Side-chain changes in a minibinder against a Methanothermobacter histidine kinase

The target was a Methanothermobacter histidine kinase, or possibly one domain of it: MSMSMIHEKLYRSENLSDIDVRGYIEGLVRSIMFSYQKPDQRVDVRFDLDDVKLNIDTIMPLGLIINELVTNAFKYAFPNGDGELLVSLKRRGDNFVLRVADNGVGLPSDFSLDNLRSLGMLLVRNLTGQLDGTLEYTSGSGTEFQIEFSEIRYAERF

The starting design was a 66-residue minibinder: SEEEWILEVAELLIEYKKKGDDKEISEKISELLHKLQTSDDKEVRRIANSLYVRWKAIKFILKAAQ

Co-folded model of the target and the binder:
């Protein structure tokens, strides 16, 4: 399924203020896998997704974040071809926690959120700010990025 | 810099959605994406395409709401 078709499904939602995120995330991640998985690569993709509904204003930056984090995993985490990728979205009170975790080679030893050198990660940090969220990571026998965020609610005037 | 342009487009996409296909914002997004899509840097071009897909998505949403 192409990236355009995934976003077309998003727009066909009957209520853009209450969109089913599970199907969107699964479709997005599988599209990235199709685009970046090498012929000799076997990455087992697993999902742990609550049945969450979010408005379109939240899903747009969330989708870009997922795109960058998952692309990084397929491009860099598994130089020997095999591994696992977990994409998780869980409700935590009034907030949500996105996790993108792999059991690959981990981050470079000089990686720091205070001095990002990756354009994709700079975008992730900016988008996390747009969600009024927090970005954390762990690295060791793999990498996990964790983003806690809330649904965007514009305090609208007319 | 290309870093600054990427971040500016990401922010302009939010404003574009909020203001409903504003011509000035649309022209700025188009200008920046053109520069990014013609970059010598493969990662810049990849990110630019990701932003472009989002912009098309927002345009579709706004058109469907008319």
């Amino acid at each position: 399924m192409s990236m355009s078709m995934i976003h077309e499904k998003l727009y066909r939602s009957e209520n853009l203020s209450d969109i089913d995120v599970r199907g969107y995330i699964e479709g997005l991640v599988r599209s990235i896998m199709f685009s970046y998985q090498k012929p000799d690569q076997r990455v087992d993709v697993r999902f742990d997704l609550d049945d969450v509904k979010l408005n379109i204003d939240t899903i747009m930056p969330l989708g870009l974040i997922i795109n960058e984090l998952v692309t990084n995993a397929f491009k860099y985490a598994f130089p020997n071809g095999d591994g696992e990728l977990l994409v998780s979205l869980k409700r935590r009170g009034d907030n949500f926690v996105l996790r993108v975790a792999d059991n690959g080679v981990g981050l470079p030893s000089d990686f720091s959120l205070d001095n990002l050198r990756s354009l994709g990660m700079l975008l992730v940090r900016n988008l996390t700010g747009q969600l009024d969220g927090t970005l954390e990571y762990t690295s060791g026998s793999g990498t996990e990025f964790q983003i806690e965020f809330s649904e965007i609610r514009y305090a609208e005037r007319f | 810099s290309e870093e600054e342009w990427i971040l500016e487009v990401a922010e302009l996409l939010i404003e574009y959605k909020k203001k409903g296909d504003d011509k000035e914002i649309s022209e700025k997004i188009s200008e920046l994406l053109h520069k990014l899509q013609t970059s010598d840097d493969k990662e810049v071009r990849r990110i630019a395409n990701s932003l472009y897909v989002r912009w098309k998505a927002i345009k579709f949403i706004l058109k469907a709401a008319q």

All structures and effects on binding described here were computed, and none was measured.

Trial 1 made the change R54F in the binder's third helix, where the arginine lay against target M60 and L64. With this change, predicted binding improved greatly. The phenylalanine rested on target G63 and L64, and binder L51 also reached L64. Glycine has no side chain, so it probably left a hollow suited to a flat, nonpolar ring. This design became the parent, the best so far and the basis for further changes.

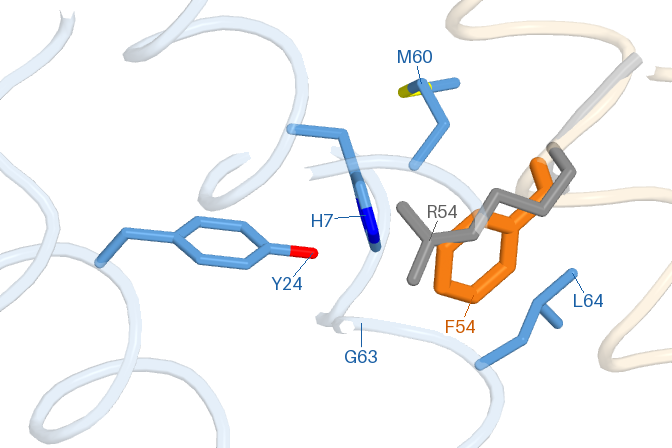
R54F is shown with the old side chain gray, the new one orange, and target M60, G63 and L64 blue. Dashes in these pictures mark polar contacts in a single prediction; the text follows the consensus of the predictions, so the two can differ.

Trial 2 combined I47F, F54H and A57F, at positions that touched target L119, G63 and L64, and H7, respectively. If tested, the variant should come out far behind the parent. It could not be placed reliably on the target, so no contacts explained the loss.

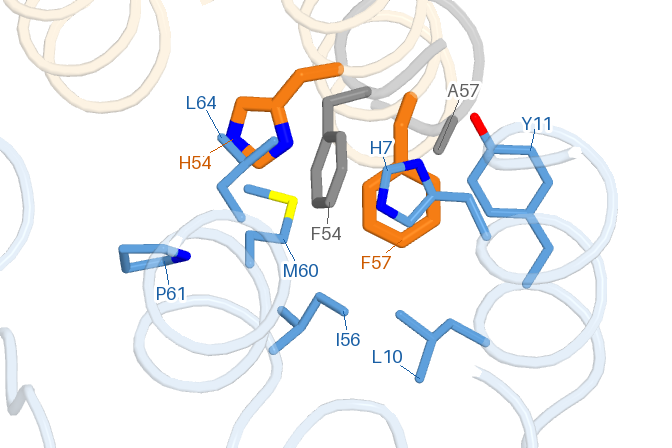
F54H and A57F are shown near target H7, Y11, M60 and L64.

Trial 3 introduced L7A, I14M and A64G. Binder L7 had touched target N126, I14 had met P61 and Q130, and A64 had met Y11. The set seemed strongly unfavorable to predicted binding. M14 kept the same partners, but A7 only grazed N126 and G64 made no lasting contact. Lost packing and glycine's tendency to loosen helices may both have contributed.

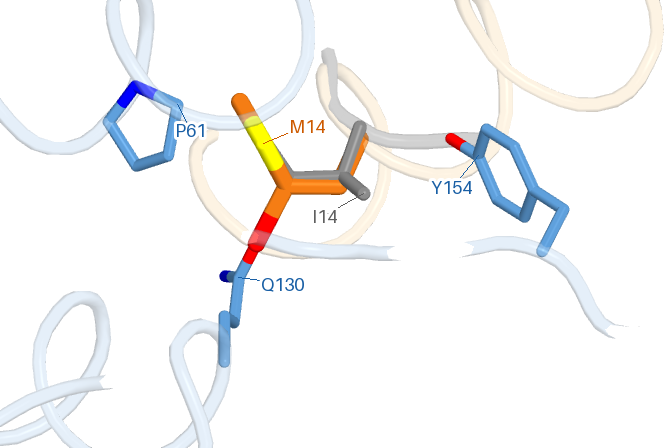
I14M is shown with target P61, Q130 and Y154.

Trial 4 made I47M, S50N and F54L. Binder I47 had rested on target L119, S50 had hydrogen-bonded to N67, and F54 had covered G63 and L64. When these changes entered the parent, predicted binding declined sharply. No dependable binding arrangement emerged, and the effects of the changes could not be separated.

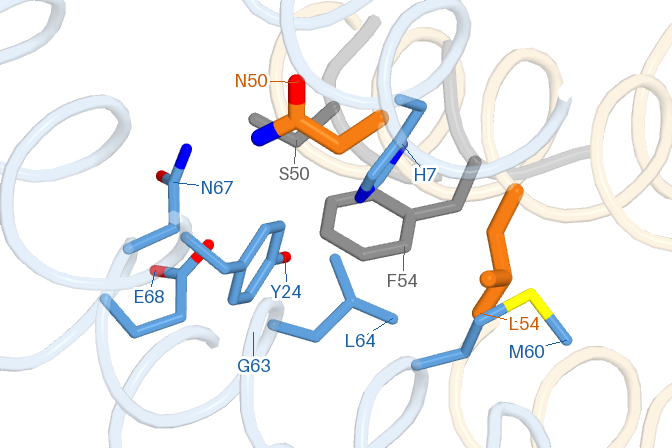
F54L and S50N appear beside target G63, L64, N67 and E68.

Trial 5 placed S30N in the binder's second helix, where the serine had no consistent target partner. The variant would be expected to come out level with the parent. The asparagine also found no partner, suggesting that this position lay outside the interface.

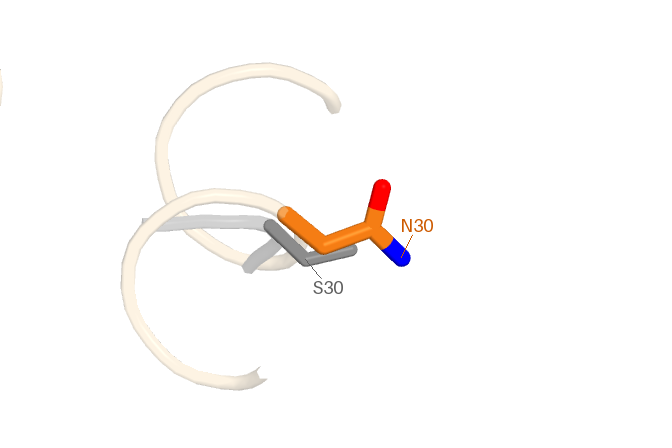
S30N is shown with no target residue close enough to draw.

Trial 6 combined E11P, F54L and A64E. Binder E11 had hydrogen-bonded to target N126, F54 had covered G63 and L64, and A64 had touched Y11. The combination appeared highly unfavorable to modelled binding. Its placement on the target was uncertain. Proline may have disrupted the first helix, although the ring at position 54 was lost too.

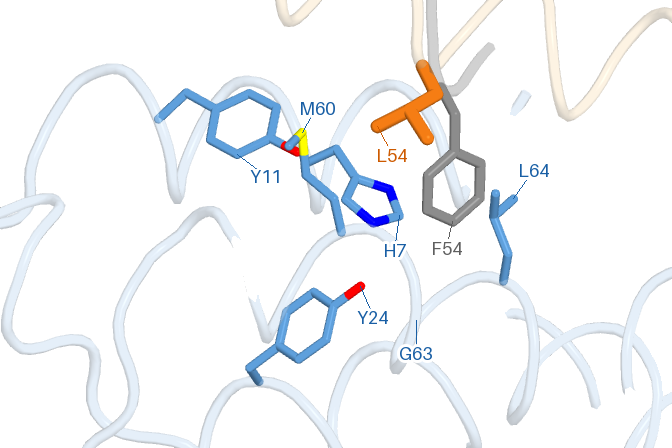
F54L is drawn with target M60, G63 and L64.

Trial 7 tested R46D alone. The arginine had lain against target Y36 and T71 and formed a salt bridge with E68, while sitting near the like-charged K75. With aspartate in its place, predicted binding fell steeply. D46 paired with target K75, but binder E43 lost its own bridge to that lysine. The short side chain apparently gave up more than it gained.

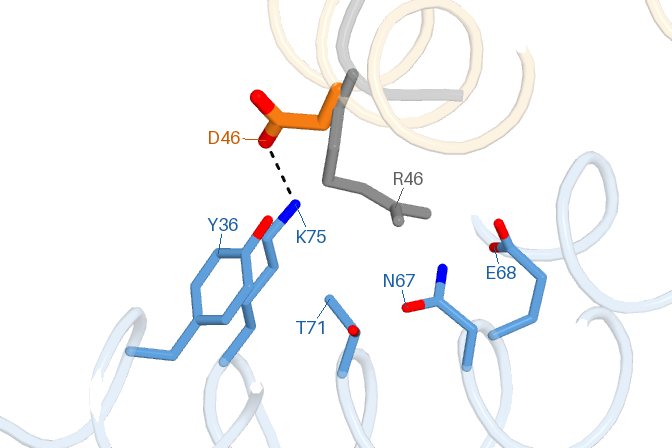
R46D is shown among target Y36, E68, T71 and K75.

Trial 8 made I14K, F54R and I61L. Binder I14 had touched target P61 and Q130, F54 had covered G63 and L64, and I61 had met Y11 and L16. This variant was predicted to finish far behind the parent. K14 kept only Q130, L61 lay against L16 and I56, and R54 hydrogen-bonded to target H7 and the backbone of M60 and G63. Given trial 1, the arginine was a likely cause, its hydrogen bonds perhaps failing to repay the burial of a charge.

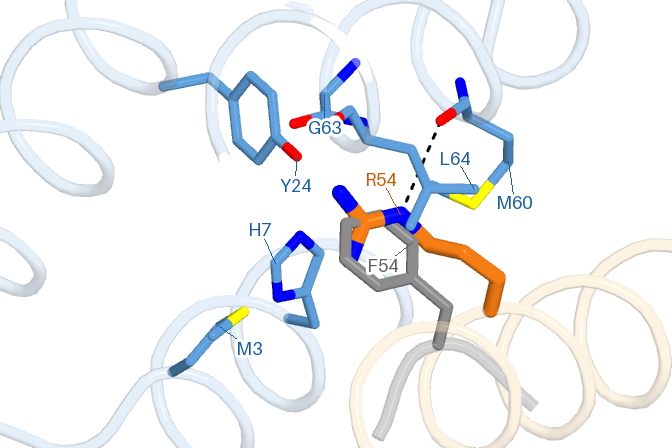
F54R appears with target H7, M60, G63 and L64.

Trial 9 combined K18R, R46D and A57F. Binder K18 had touched target Y154, R46 had engaged Y36, E68 and T71, and A57 had met H7. Together the changes seemed favorable to predicted binding, and all were carried forward. The binder shifted, with R18 forming a salt bridge to target D57, D46 pairing with K75, and F57 lying across Y24, G27, L28 and S31. Since R46D alone had been harmful, its effect probably depended on the accompanying changes and the new placement.

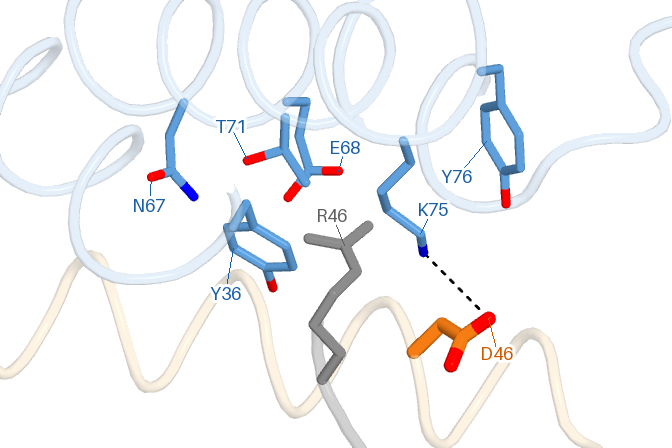
R46D is drawn beside target Y36, N67, K75 and Y76.

Trial 10 introduced L7F, K17F and F60E. Binder L7 had touched target N126, K17 had lain on I56 and M60, and F60 had no stable partner. When the set was added, predicted binding improved, and this design became the parent. F7 settled on target L122 and L123, F17 covered I56 and M60, and E60 remained unengaged. The rings plausibly suited these nonpolar patches, though no change was isolated.

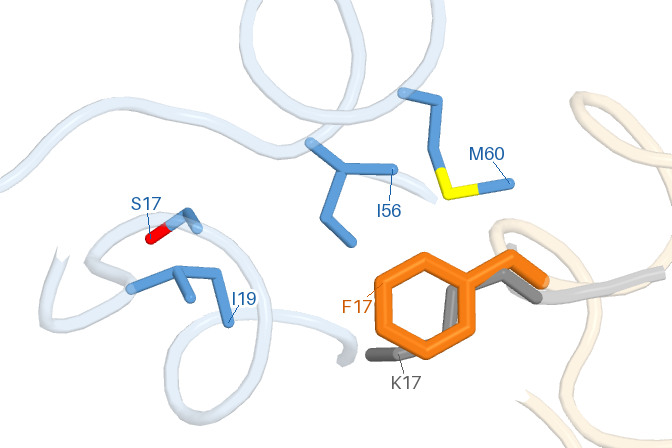
K17F is shown with target S17, I19, I56 and M60.

Trial 11 made R18K, where the arginine had formed a salt bridge with target D57. If tested, it should come out about even with the parent. The lysine kept the bridge and also touched target I56, suggesting that either positive side chain would serve. The parent retained R18.

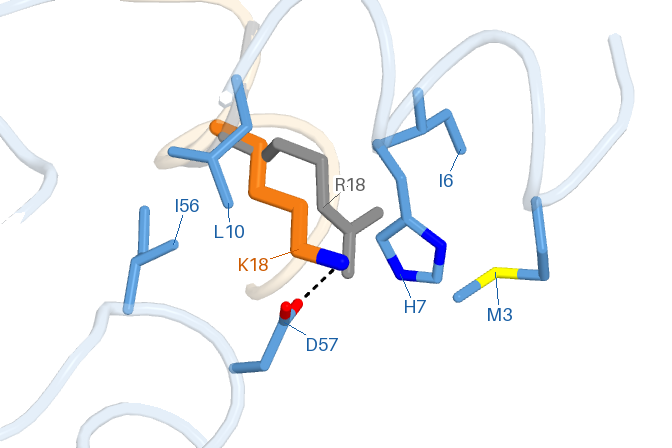
R18K appears near target L10, I56 and D57.

Trial 12 combined F7I, L51Y and F54L. Binder F7 had rested on target L122 and L123, L51 had skimmed L64, N67 and L123, and F54 had sat among L28, M60, G63, L64 and N67. The set appeared very unfavorable to computed binding. Y51 leaned on L64, but I7 only brushed L123 and L54 kept just L28 and L64. The branched replacements probably covered these surfaces less well than the rings had.

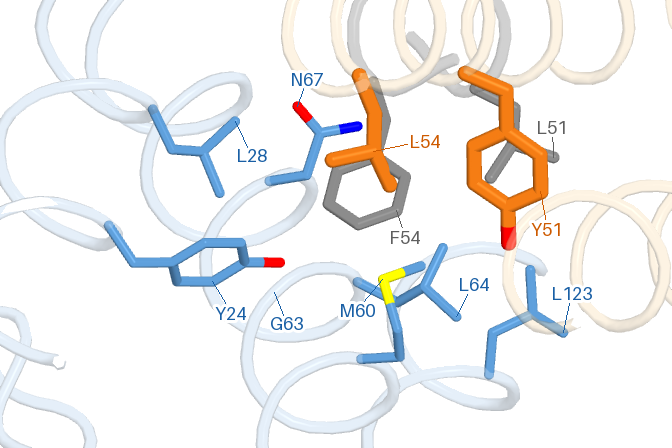
F54L and L51Y are shown with target L28, G63, L64 and L123.

Trial 13 made E3L, I47V and F57H. Binder E3 had touched target L119, I47 had met L119 and G120, and F57 had spanned Y24, G27, L28 and S31. With these changes, predicted binding held steady, and the parent was kept. L3 moved to target L122, V47 retained L119, and H57 lost Y24 but hydrogen-bonded to the backbone of L28. Small gains and losses may have cancelled.

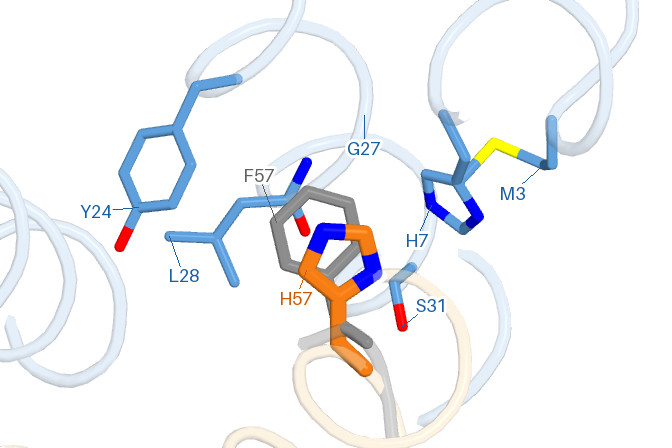
F57H is drawn against target Y24, G27, L28 and S31.

Trial 14 introduced L13E, I47H and V53A. Binder L13 had grazed target M60 and L64, I47 had rested on L119 and G120, and V53 on S35 and Y36. The variant would be expected to trail the parent. H47 kept its partners and added a hydrogen bond to the G120 backbone, whereas A53 scarcely reached Y36. Lost packing there, or the charge of E13 beside nonpolar M60 and L64, could explain the decline.

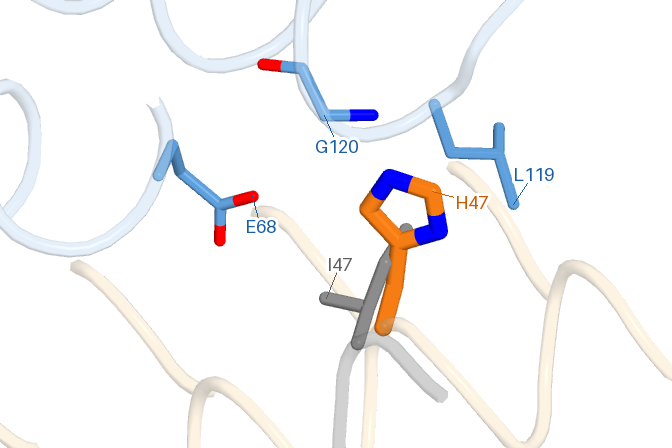
I47H is shown with target E68, L119 and G120.

Trial 15 tested F57L alone, replacing the ring that lay across target Y24, G27, L28 and S31. The change seemed unfavorable to predicted binding. Leucine touched only target M3 and L28, and its branched shape may have fitted poorly over G27.

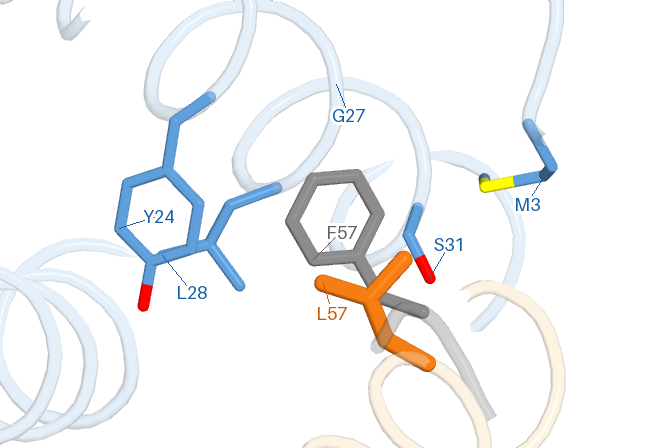
F57L appears beside target M3, Y24, G27, L28 and S31.

Trial 16 made F57A, removing the same ring from the same target patch. When alanine was introduced, modelled binding stayed about the same, and the parent kept F57. A57 only brushed target L28 and S31, but binder I58 now reached Y24 and L28, and I61 reached G27. These neighbors apparently filled the vacancy, which leucine may have been too bulky to allow.

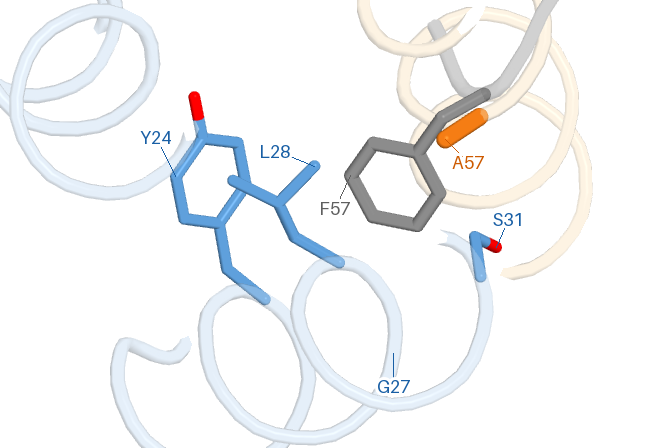
F57A is shown with target Y24, G27, L28 and S31.

Trial 17 combined F17L, R18E and E43H. Binder F17 had covered target I56 and M60, R18 had paired with D57, and E43 had touched S118 and L119, hydrogen-bonding to the latter's backbone. If tested, the variant should fall behind the parent. L17 kept its partners and added target L10, but E18 put a negative charge near D57, and H43 hardly met L119. Repulsion and the lost hydrogen bond were both plausible causes.

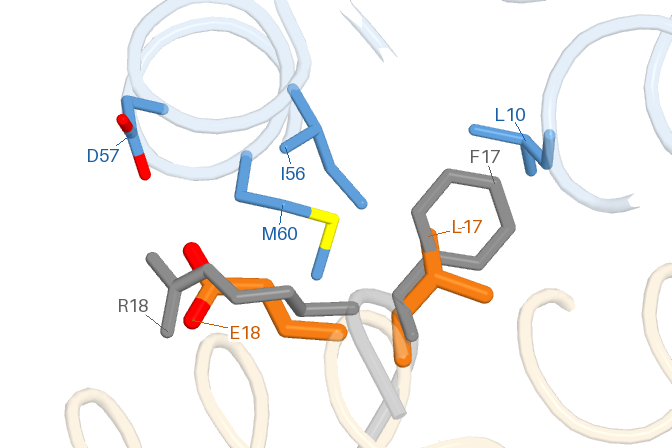
F17L and R18E are drawn with target L10, I56, D57 and M60.

Trial 18 made E43M, N49R and F57Y. Binder E43 had engaged target S118 and L119, N49 had grazed Y36, and F57 had spanned Y24, G27, L28 and S31. The set seemed inconsequential for predicted binding and was not kept. M43 only skimmed target R117 and L119, while R49 hydrogen-bonded to the backbone of S35, and Y57 to that of Y24 and L28. These bonds may have offset the loss at position 43.

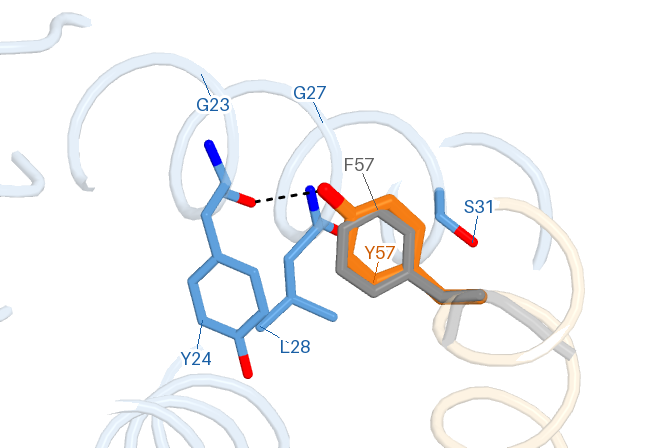
F57Y appears with target G23, Y24, G27, L28 and S31.

The best design overall came from trial 10, carried L7F, K17F, K18R, R46D, R54F, A57F and F60E, and was predicted to bind far better than the start, with a confidently modelled interface: SEEEWIFEVAELLIEYFRKGDDKEISEKISELLHKLQTSDDKEVRDIANSLYVFWKFIKEILKAAQ

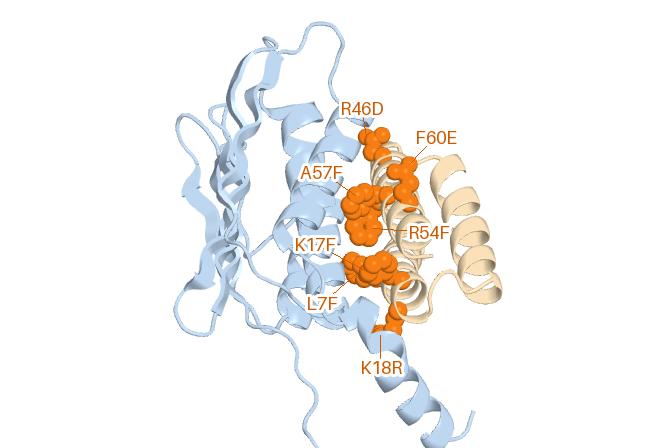
The final complex is shown with the target pale blue, the binder pale orange, and side chains that differ from the start as orange spheres.

The predictions favored a largely nonpolar face formed by the binder's first and third helices. The clearest preference was for phenylalanine at binder position 54, over target G63 and L64. Every variant that replaced it fared much worse, although each also carried other changes. Phenylalanines at positions 7 and 17, favored as part of a group, covered target L122 and L123, and I56 and M60. Binder I14, I47 and V53 added nonpolar packing on target P61, L119 and Y36, respectively. Position 57 accepted phenylalanine or alanine, and histidine or tyrosine alongside other changes, but leucine was disfavored.

Around this face, the predictions favored arginine or lysine at binder position 18, opposite target D57. Aspartate at position 46 paired with target K75, but was acceptable only with the accompanying changes that shifted the binder. On the weaker evidence of combined changes, the predictions argued against shrinking the side chains at positions 7 and 53, putting proline or glycine into the contact helices, and placing negative charge beside target D57 or the nonpolar M60 and L64.